# Lecture notes: a nanobody against an archaeal ribosomal protein L22

The target is 60S ribosomal protein L22 from Candidatus Lokiarchaeota archaeon; the sequence shown may be one domain of it.

Target sequence: MSETKTITINIKASGTTSKWKDEYTNDLMRSISEMLPHVDVNRKGNELELTAPANFSNRTIKLRIKKFLHQKGLKDKFRPVSYRADDKIGYMVIEKKIIELSYY

Starting nanobody (VHH): QVQLQESGGGLVQPGGSLRLSCAASGSSSGFLLMGWYRQDPGKGRELVALIDLYGDADYAGSVKGRFTISRDNAKNTVYLEMSSLKPEDTAVYYCNAILEISEDEVEAFWGQGTQVTVSS

This is the structural model for those sequences.
């Protein structure tokens, strides 16, 4: 039996802002499924739950998210960041503009 | 380090209202996101609501129209106003805050939880 791990992609903006249409989340899910055949993807609300082999490189997921954002013309509005919490690890897609007001 | 303290939970009858508060301490910068998750016995934590620095909110479908999230950036405090409460809203509610550690990394912080019980 192969060991697996779960990687979470959290889409903060899914379903709430005009900048991120709900359909983009489904398009991202399709892109991951088509490009990463060893990764199973399920959508749970504003999250994508990825099941991958335990030795799969998480960085590959981040690069796929970045490429998706570029292809959709969203790279100037959103970015993936590494995400960790007690029970989840993976990436969060956040708006770029929020932090720049806090820095000089 | 960052600490989150929830308050405002309790017992309420169906149709009632509660206001949860969560104050964050231990960070001199603002949080990208603050929000609320809840956990039923025997289940994982589920998103209830999130709010960013600009006040843009995201809600779970089951609470949309009944719950309102807000934040006070000067106090690093997030609120959840819950109305039209139902027995299925019974859960431990956890405050969540997302701090940007670097341009490419965030860290989530959690409170200890506050019990909300909706029962007659």
């Amino acid at each position: 039996m192969s060991e697996t791990k779960t990687i979470t992609i959290n889409i903060k903006a899914s379903g709430t802002t005009s900048k991120w249409k709900d359909e983009y989340t489904n398009d991202l899910m399709r892109s991951i499924s088509e490009m990463l055949p060893h990764v199973d993807v399920n959508r749970k609300g504003n999250e994508l739950e990825l099941t991958a082999p335990a030795n799969f490189s998480n960085r590959t997921i981040k690069l796929r998210i970045k490429k998706f954002l570029h292809q959709k013309g969203l790279k100037d509005k959103f970015r993936p960041v590494s995400y960790r919490a007690d029970d989840k690890i993976g990436y969060m897609v956040i708006e770029k503009k929020i932090i720049e007001l806090s820095y000089y | 380090q960052v600490q989150l303290q929830e308050s405002g939970g309790g017992l309420v009858q169906p149709g009632g209202s509660l206001r949860l508060s969560c104050a964050a301490s231990g960070s001199s910068s603002g949080f990208l996101l603050m929000g609320w998750y809840r956990q039923d016995p025997g289940k994982g934590r589920e998103l209830v609501a999130l709010i960013d620095l600009y006040g843009d909110a995201d809600y779970a479908g089951s609470v949309k129209g009944r719950f309102t999230i807000s934040r006070d950036n000067a106090k690093n405090t997030v609120y959840l106003e819950m109305s039209s409460l139902k027995p299925e809203d019974t859960a431990v509610y956890y405050c969540n805050a997302i701090l940007e550690i670097s341009e490419d990394e965030v860290e989530a912080f959690w409170g200890q939880g506050t019990q909300v019980t909706v029962s007659s």

Residues are numbered sequentially along each chain. The structures are computed models, and every verdict on binding below comes from a predicted interface score, not from a measurement.

## 1. D58Y

The first trial made a single swap in CDR2 of the starting design, D58Y. The variant was inferior by the score, so the starting design remained the parent sequence. Neither the parent sequence nor the variant was placed reliably on the target, so there were no contacts to compare at this position. The swap exchanged a small, negatively charged side chain for a large aromatic one, but the models do not show why that mattered.

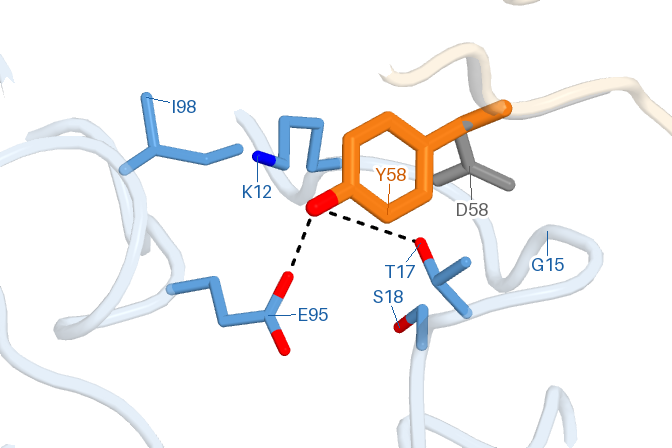
Close-up of D58Y, with the old side chain gray, the new one orange and target residues including Lys12, Gly15, Thr17 and Ser18 blue; the old binder is laid onto the new pose. The close-ups each come from a single predicted structure, whose polar contacts are dashed; the text follows the consensus of the predictions, so the two can differ.

## 2. E105P

The next trial moved to CDR3 with the swap E105P. It was predicted to bind more weakly than the parent sequence, which was kept. Again neither model gave a dependable placement, so the contacts cannot explain the result. Proline does lack the charge of glutamate and stiffens the backbone, and either change could matter in a binding loop.

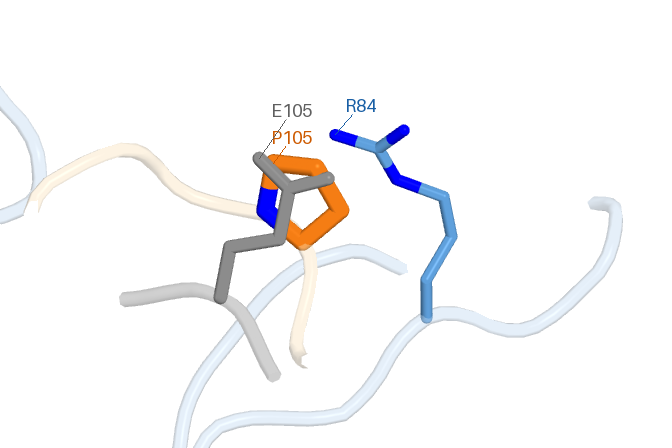
Close-up of E105P near the target's Arg84, with the old binder laid onto the new pose.

## 3. D104S + A108G

Two CDR3 positions changed together here, Asp104 to serine and Ala108 to glycine. The pair was a better predicted binder and became the new parent sequence. Before the swaps there was no trustworthy pose; afterwards the model settled. Ser104 formed a backbone-to-backbone hydrogen bond with the target's Ser82, and Gly108 formed one with the target's Arg84. These contacts put the loop alongside a target strand. Both new side chains are small, which may have helped the loop come close, but the trial does not show which swap mattered more.

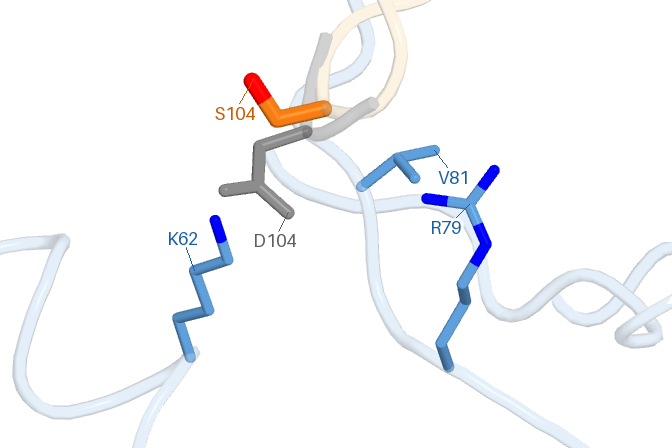
Close-up of D104S, with the target's Lys62, Arg79 and Val81 drawn.

## 4. D52G + E105D

This trial paired a CDR2 swap, D52G, with a CDR3 swap, E105D. The score hardly moved, and the parent sequence stayed in place. In the parent sequence, Asp52 formed a salt bridge with the target's Lys97; Gly52 lost it and made only slight contact with the target's Ser14. At position 105, aspartate kept everything glutamate had done, resting against the target's Ser82 and pairing with its Arg84. That fits simple charge chemistry, since both side chains are acidic. The Lys97 salt bridge seemed to add little, though the pairing of swaps leaves some doubt.

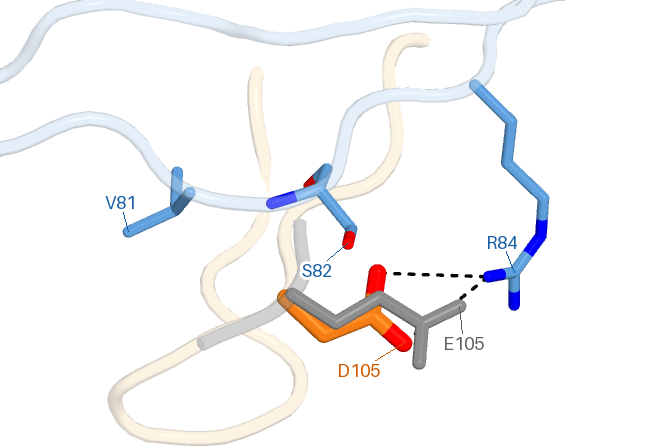
Close-up of E105D, with the target's Val81, Ser82 and Arg84 drawn.

## 5. Y54W

A lone CDR2 swap followed, Y54W. It was level with the parent sequence by the score and was not carried forward. Tyr54 had lain against the target's Lys97, and Trp54 did the same. Both side chains are large and aromatic, which probably explains why one could stand in for the other.

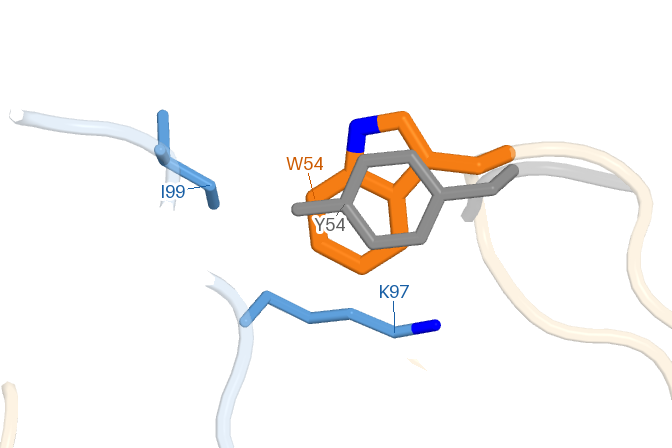
Close-up of Y54W, with the target's Lys97 and Ile99 drawn.

## 6. E105K + E107R

Both CDR3 glutamates were replaced by basic residues in the double swap E105K + E107R. The result was expected to be a much weaker binder, and the parent sequence was retained. Glu105 and Glu107 had each formed a salt bridge with the target's Arg84, and Glu105 had also touched Ser82. With lysine and arginine there, the model no longer found a reliable placement. Like charges repel, so two positive side chains facing a target arginine offer a likely reason, although the swaps were not tested apart.

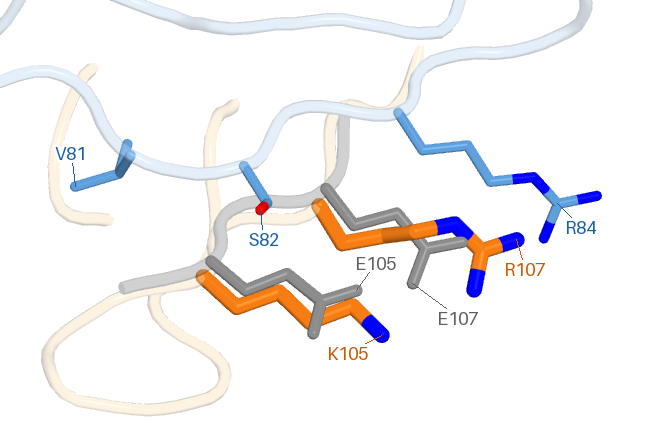
Close-up of E105K + E107R, with the target's Val81, Ser82 and Arg84 drawn.

## 7. V106E

Between those two glutamates sits Val106, and this trial made the swap V106E. By the score the variant was far inferior, leaving the parent sequence unchanged. Val106 had nestled against the target's Val81, Tyr83 and Met92, while its backbone hydrogen-bonded with the backbones of Ser82 and Arg84. None of this could be read from the variant, whose pose was unreliable. A charged side chain is poorly suited to a largely greasy patch, which is the probable cause.

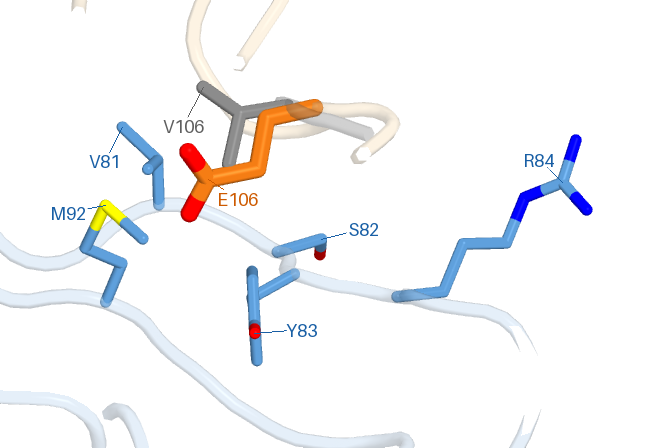
Close-up of V106E laid onto the earlier design's pose, with the target's Val81, Ser82, Tyr83, Arg84 and Met92 drawn.

## 8. E105F + E107Y

The two CDR3 glutamates changed together again, this time to aromatic residues: E105F + E107Y. This variant was predicted to bind about as tightly as the parent sequence, which was not replaced. Both salt bridges with the target's Arg84 disappeared, but Phe105 lay against Ser82 and Arg84, and Tyr107 against Arg84. Elsewhere, the binder's Asn96 gained a hydrogen bond to the target's Lys12. Aromatic rings can pack well on an arginine side chain, which may have made up for the lost charge pairs.

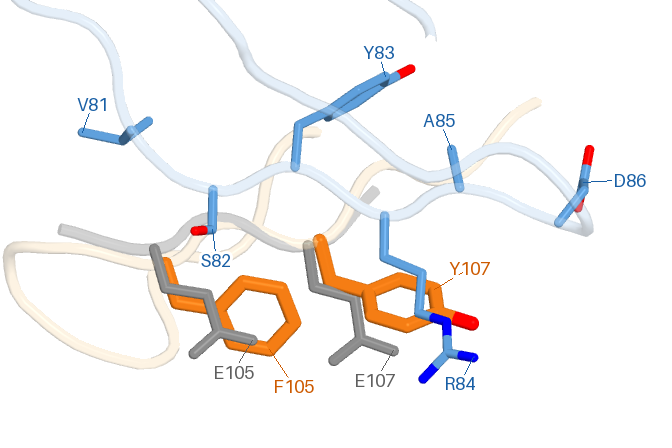
Close-up of E105F + E107Y, with target residues including Ser82, Tyr83, Arg84 and Asp86 drawn.

## 9. G108T

Gly108, near the end of CDR3, was swapped alone: G108T. The variant was a far poorer predicted binder, and the parent sequence went forward untouched. Gly108 had contributed a backbone-to-backbone hydrogen bond with the target's Arg84, whereas the threonine variant had no dependable pose. Threonine brings a branched side chain where glycine has none, so crowding is a plausible explanation.

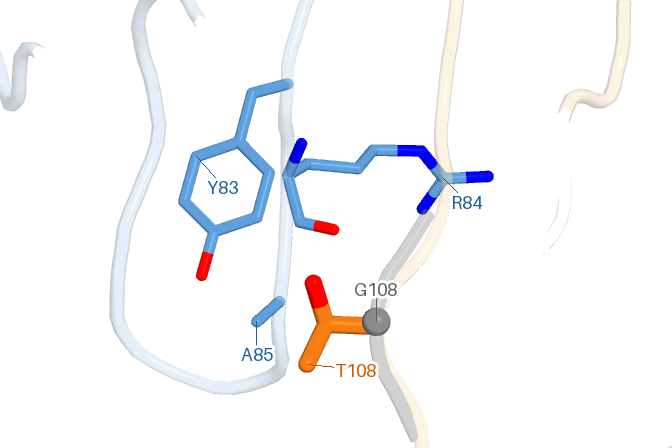
Close-up of G108T laid onto the earlier design's pose, with the target's Tyr83, Arg84 and Ala85 drawn.

## 10. L33P + G108S

This trial joined a CDR1 swap, L33P, to another CDR3 swap at position 108, G108S. The double variant was predicted to bind much more weakly, and the parent sequence held. Leu33 had rested on the target's Lys12, and Gly108 had kept its backbone hydrogen bond with Arg84. The model lost its confident placement, and with it both contacts. Serine is small but still larger than glycine, and proline restricts the backbone; either swap, or both, could be responsible.

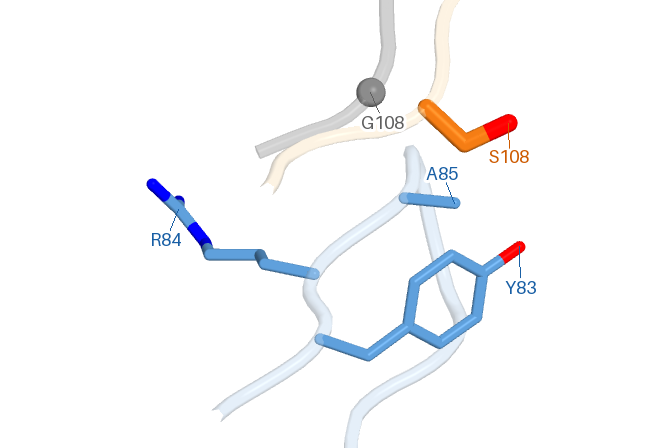
Close-up of G108S, with the target's Tyr83, Arg84 and Ala85 drawn.

## 11. E105N + V106M

Neighboring CDR3 residues changed in the double swap E105N + V106M. It was inferior by the score, and the parent sequence remained. Glu105 had paired with the target's Arg84, and Val106 had filled the patch formed by Val81, Tyr83 and Met92. Neither role could be traced in the variant, because its placement was uncertain. Asparagine has no charge to offer Arg84, and methionine is longer than valine, but the trial cannot divide the loss between them.

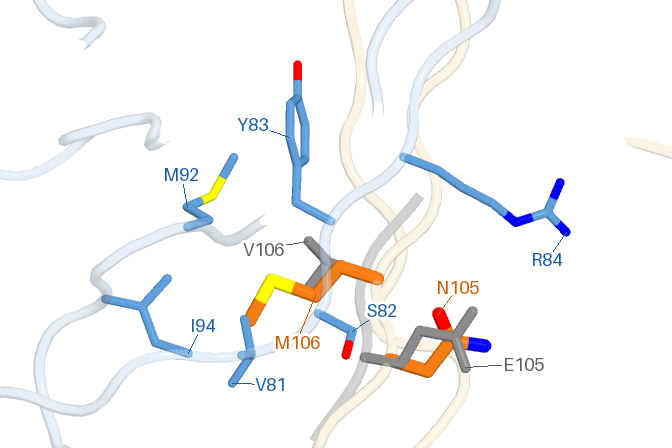
Close-up of E105N + V106M laid onto the earlier design's pose, with target residues including Val81, Ser82, Arg84 and Met92 drawn.

## 12. E107Y

Here the CDR3 swap E107Y was made on its own. It came out even with the parent sequence, which therefore stayed. Glu107 had both touched the target's Arg84 and formed a salt bridge with it; Tyr107 kept the touch but lost the charge pair. Asn96 of the binder again gained a hydrogen bond to the target's Lys12. Contact between the aromatic ring and the arginine may have offset the missing salt bridge.

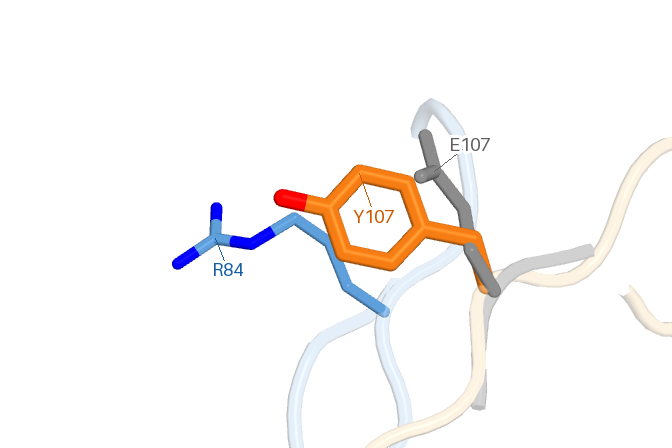
Close-up of E107Y, with the target's Arg84 drawn.

## 13. I98T + G108R

Two separate CDR3 positions were altered at once, I98T + G108R. The pair was expected to be a far weaker binder, so nothing was carried forward. Ile98 had sat against the target's Met92, and Gly108 had held its backbone hydrogen bond with Arg84. The variant's pose was too uncertain to show either. Threonine is more polar than isoleucine, and arginine adds bulk and positive charge near a target arginine; the blame cannot be assigned to one swap.

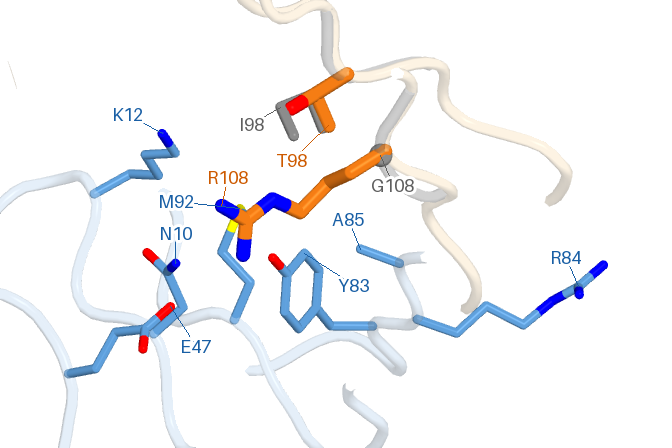
Close-up of I98T + G108R laid onto the earlier design's pose, with target residues including Lys12, Tyr83, Arg84 and Met92 drawn.

## 14. I98F

Position 98 in CDR3 was then tested alone with I98F. This was a much poorer predicted binder than the parent sequence, which was kept. Ile98's contact with the target's Met92 gave way to a model without a reliable pose. Phenylalanine is also greasy, so lost hydrophobicity is an unlikely cause; its larger, flat ring may simply not fit.

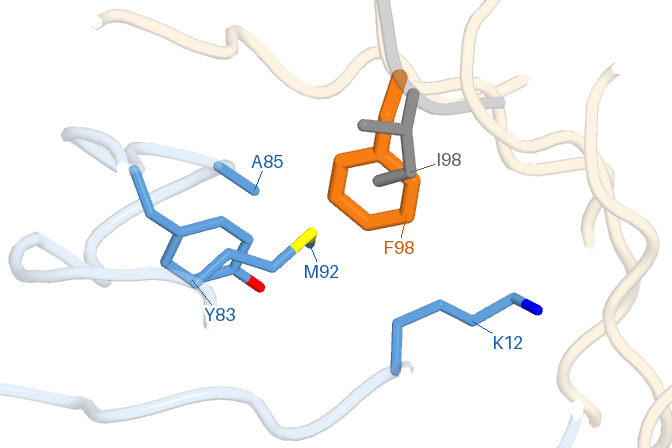
Close-up of I98F, with the target's Lys12, Tyr83, Ala85 and Met92 drawn.

## 15. I98P

The same residue was changed once more, by the swap I98P. The variant was predicted to bind far more weakly, and the parent sequence stood. Once again the packing against the target's Met92 could not be recovered from an uncertain model. Proline is smaller than isoleucine and more rigid, so it probably could not fill the same space.

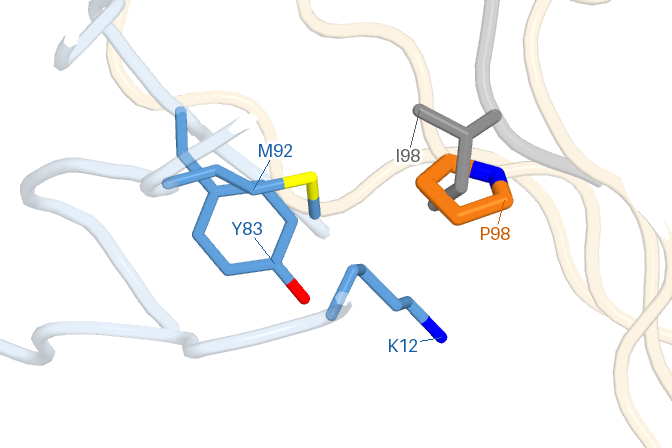
Close-up of I98P laid onto the earlier design's pose, with the target's Lys12, Tyr83 and Met92 drawn.

## 16. E100Q

This trial made one CDR3 swap, E100Q, which removed a charge while nearly preserving size. The variant was far superior by the score and became the new parent sequence. The binder's Glu100 had formed a salt bridge with the target's Arg79; Gln100 lay against the target's Ile99 instead. The whole pose shifted, bringing the binder's Leu33 onto the target's Ile98 and giving Asn96 a hydrogen bond to Lys12. The broader rearrangement may account for the gain, but these contacts do not fully explain its size.

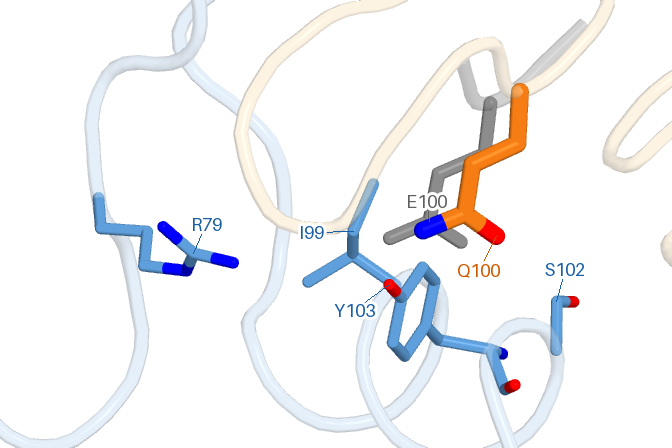
Close-up of E100Q, with the target's Arg79, Ile99, Ser102 and Tyr103 drawn.

## 17. L32K + E103R

A CDR1 swap, L32K, was combined with a CDR3 swap, E103R. Together they made a better predicted binder, and the pair was taken into the parent sequence. Leu32 had touched the target's Ile98; Lys32 formed a salt bridge with the target's Glu100. Arg103 kept the backbone hydrogen bond to the target's Arg79 that Glu103 had made, and its side chain added contact with Leu101 and Tyr103. Leu33 also reached the target's Ile94. Opposite charges at Lys32 and Glu100 suit each other, but the two swaps' shares in the gain remain unknown.

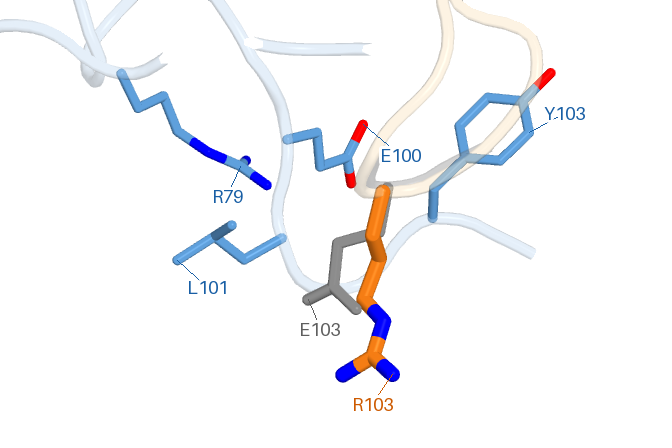
Close-up of E103R, with the target's Arg79, Glu100, Leu101 and Tyr103 drawn.

## The final sequence

The overall best was the parent sequence left by trial 17, carrying L32K, E100Q, E103R, D104S and A108G. It was a far better predicted binder than the starting design, and its modelled pose was confident.

Final sequence: QVQLQESGGGLVQPGGSLRLSCAASGSSSGFKLMGWYRQDPGKGRELVALIDLYGDADYAGSVKGRFTISRDNAKNTVYLEMSSLKPEDTAVYYCNAILQISRSEVEGFWGQGTQVTVSS

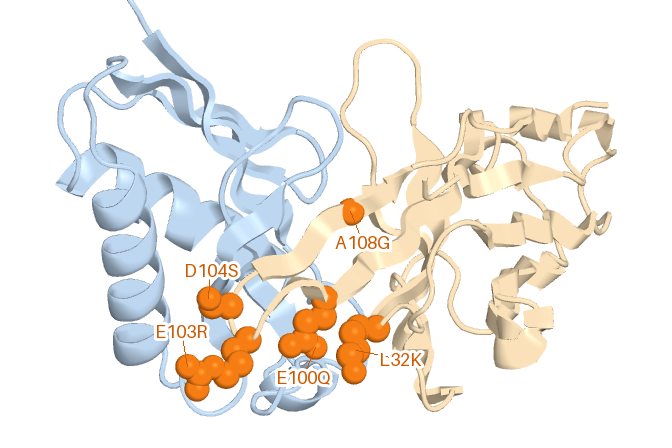
The whole final complex, with the target pale blue, the binder pale orange and the side chains that differ from the start shown as orange spheres.

## What this target wants from a binder

The predictions favor a CDR3 that runs along the target strand from Val81 to Arg84. Position 106 carries much of this contact and favors a compact, greasy side chain such as valine; glutamate was strongly disfavored, while methionine was tried only alongside E105N. Position 98 favors isoleucine against Met92, and both phenylalanine and proline did badly there alone. Position 108 favors glycine: threonine alone was much worse, and serine and arginine also fared badly, though each came with another swap.

Around the target's Arg84, acids at 105 and 107 are suitable but not essential. Tyrosine at 107 matched glutamate, and phenylalanine at 105 was tolerated alongside it. Placing positive charges at both positions is best avoided, and proline at 105 looked poor, though only before a reliable pose existed.

At the target's tail, the predictions favor uncharged glutamine over glutamate at 100. Lysine at 32, facing the target's Glu100, and arginine at 103, touching Leu101 and Tyr103, were favorable as a pair. Leu33 offers greasy contact with Lys12, Ile94 and Ile98, and proline there is a risk, though it was tested only with G108S.

In CDR2, Asp58 is worth keeping: in the final model its side chain hydrogen-bonds with the target's Thr16, Thr17 and Ser18, and tyrosine scored worse in the starting design. Position 54 accepts either tyrosine or tryptophan, and position 52 appears to matter little.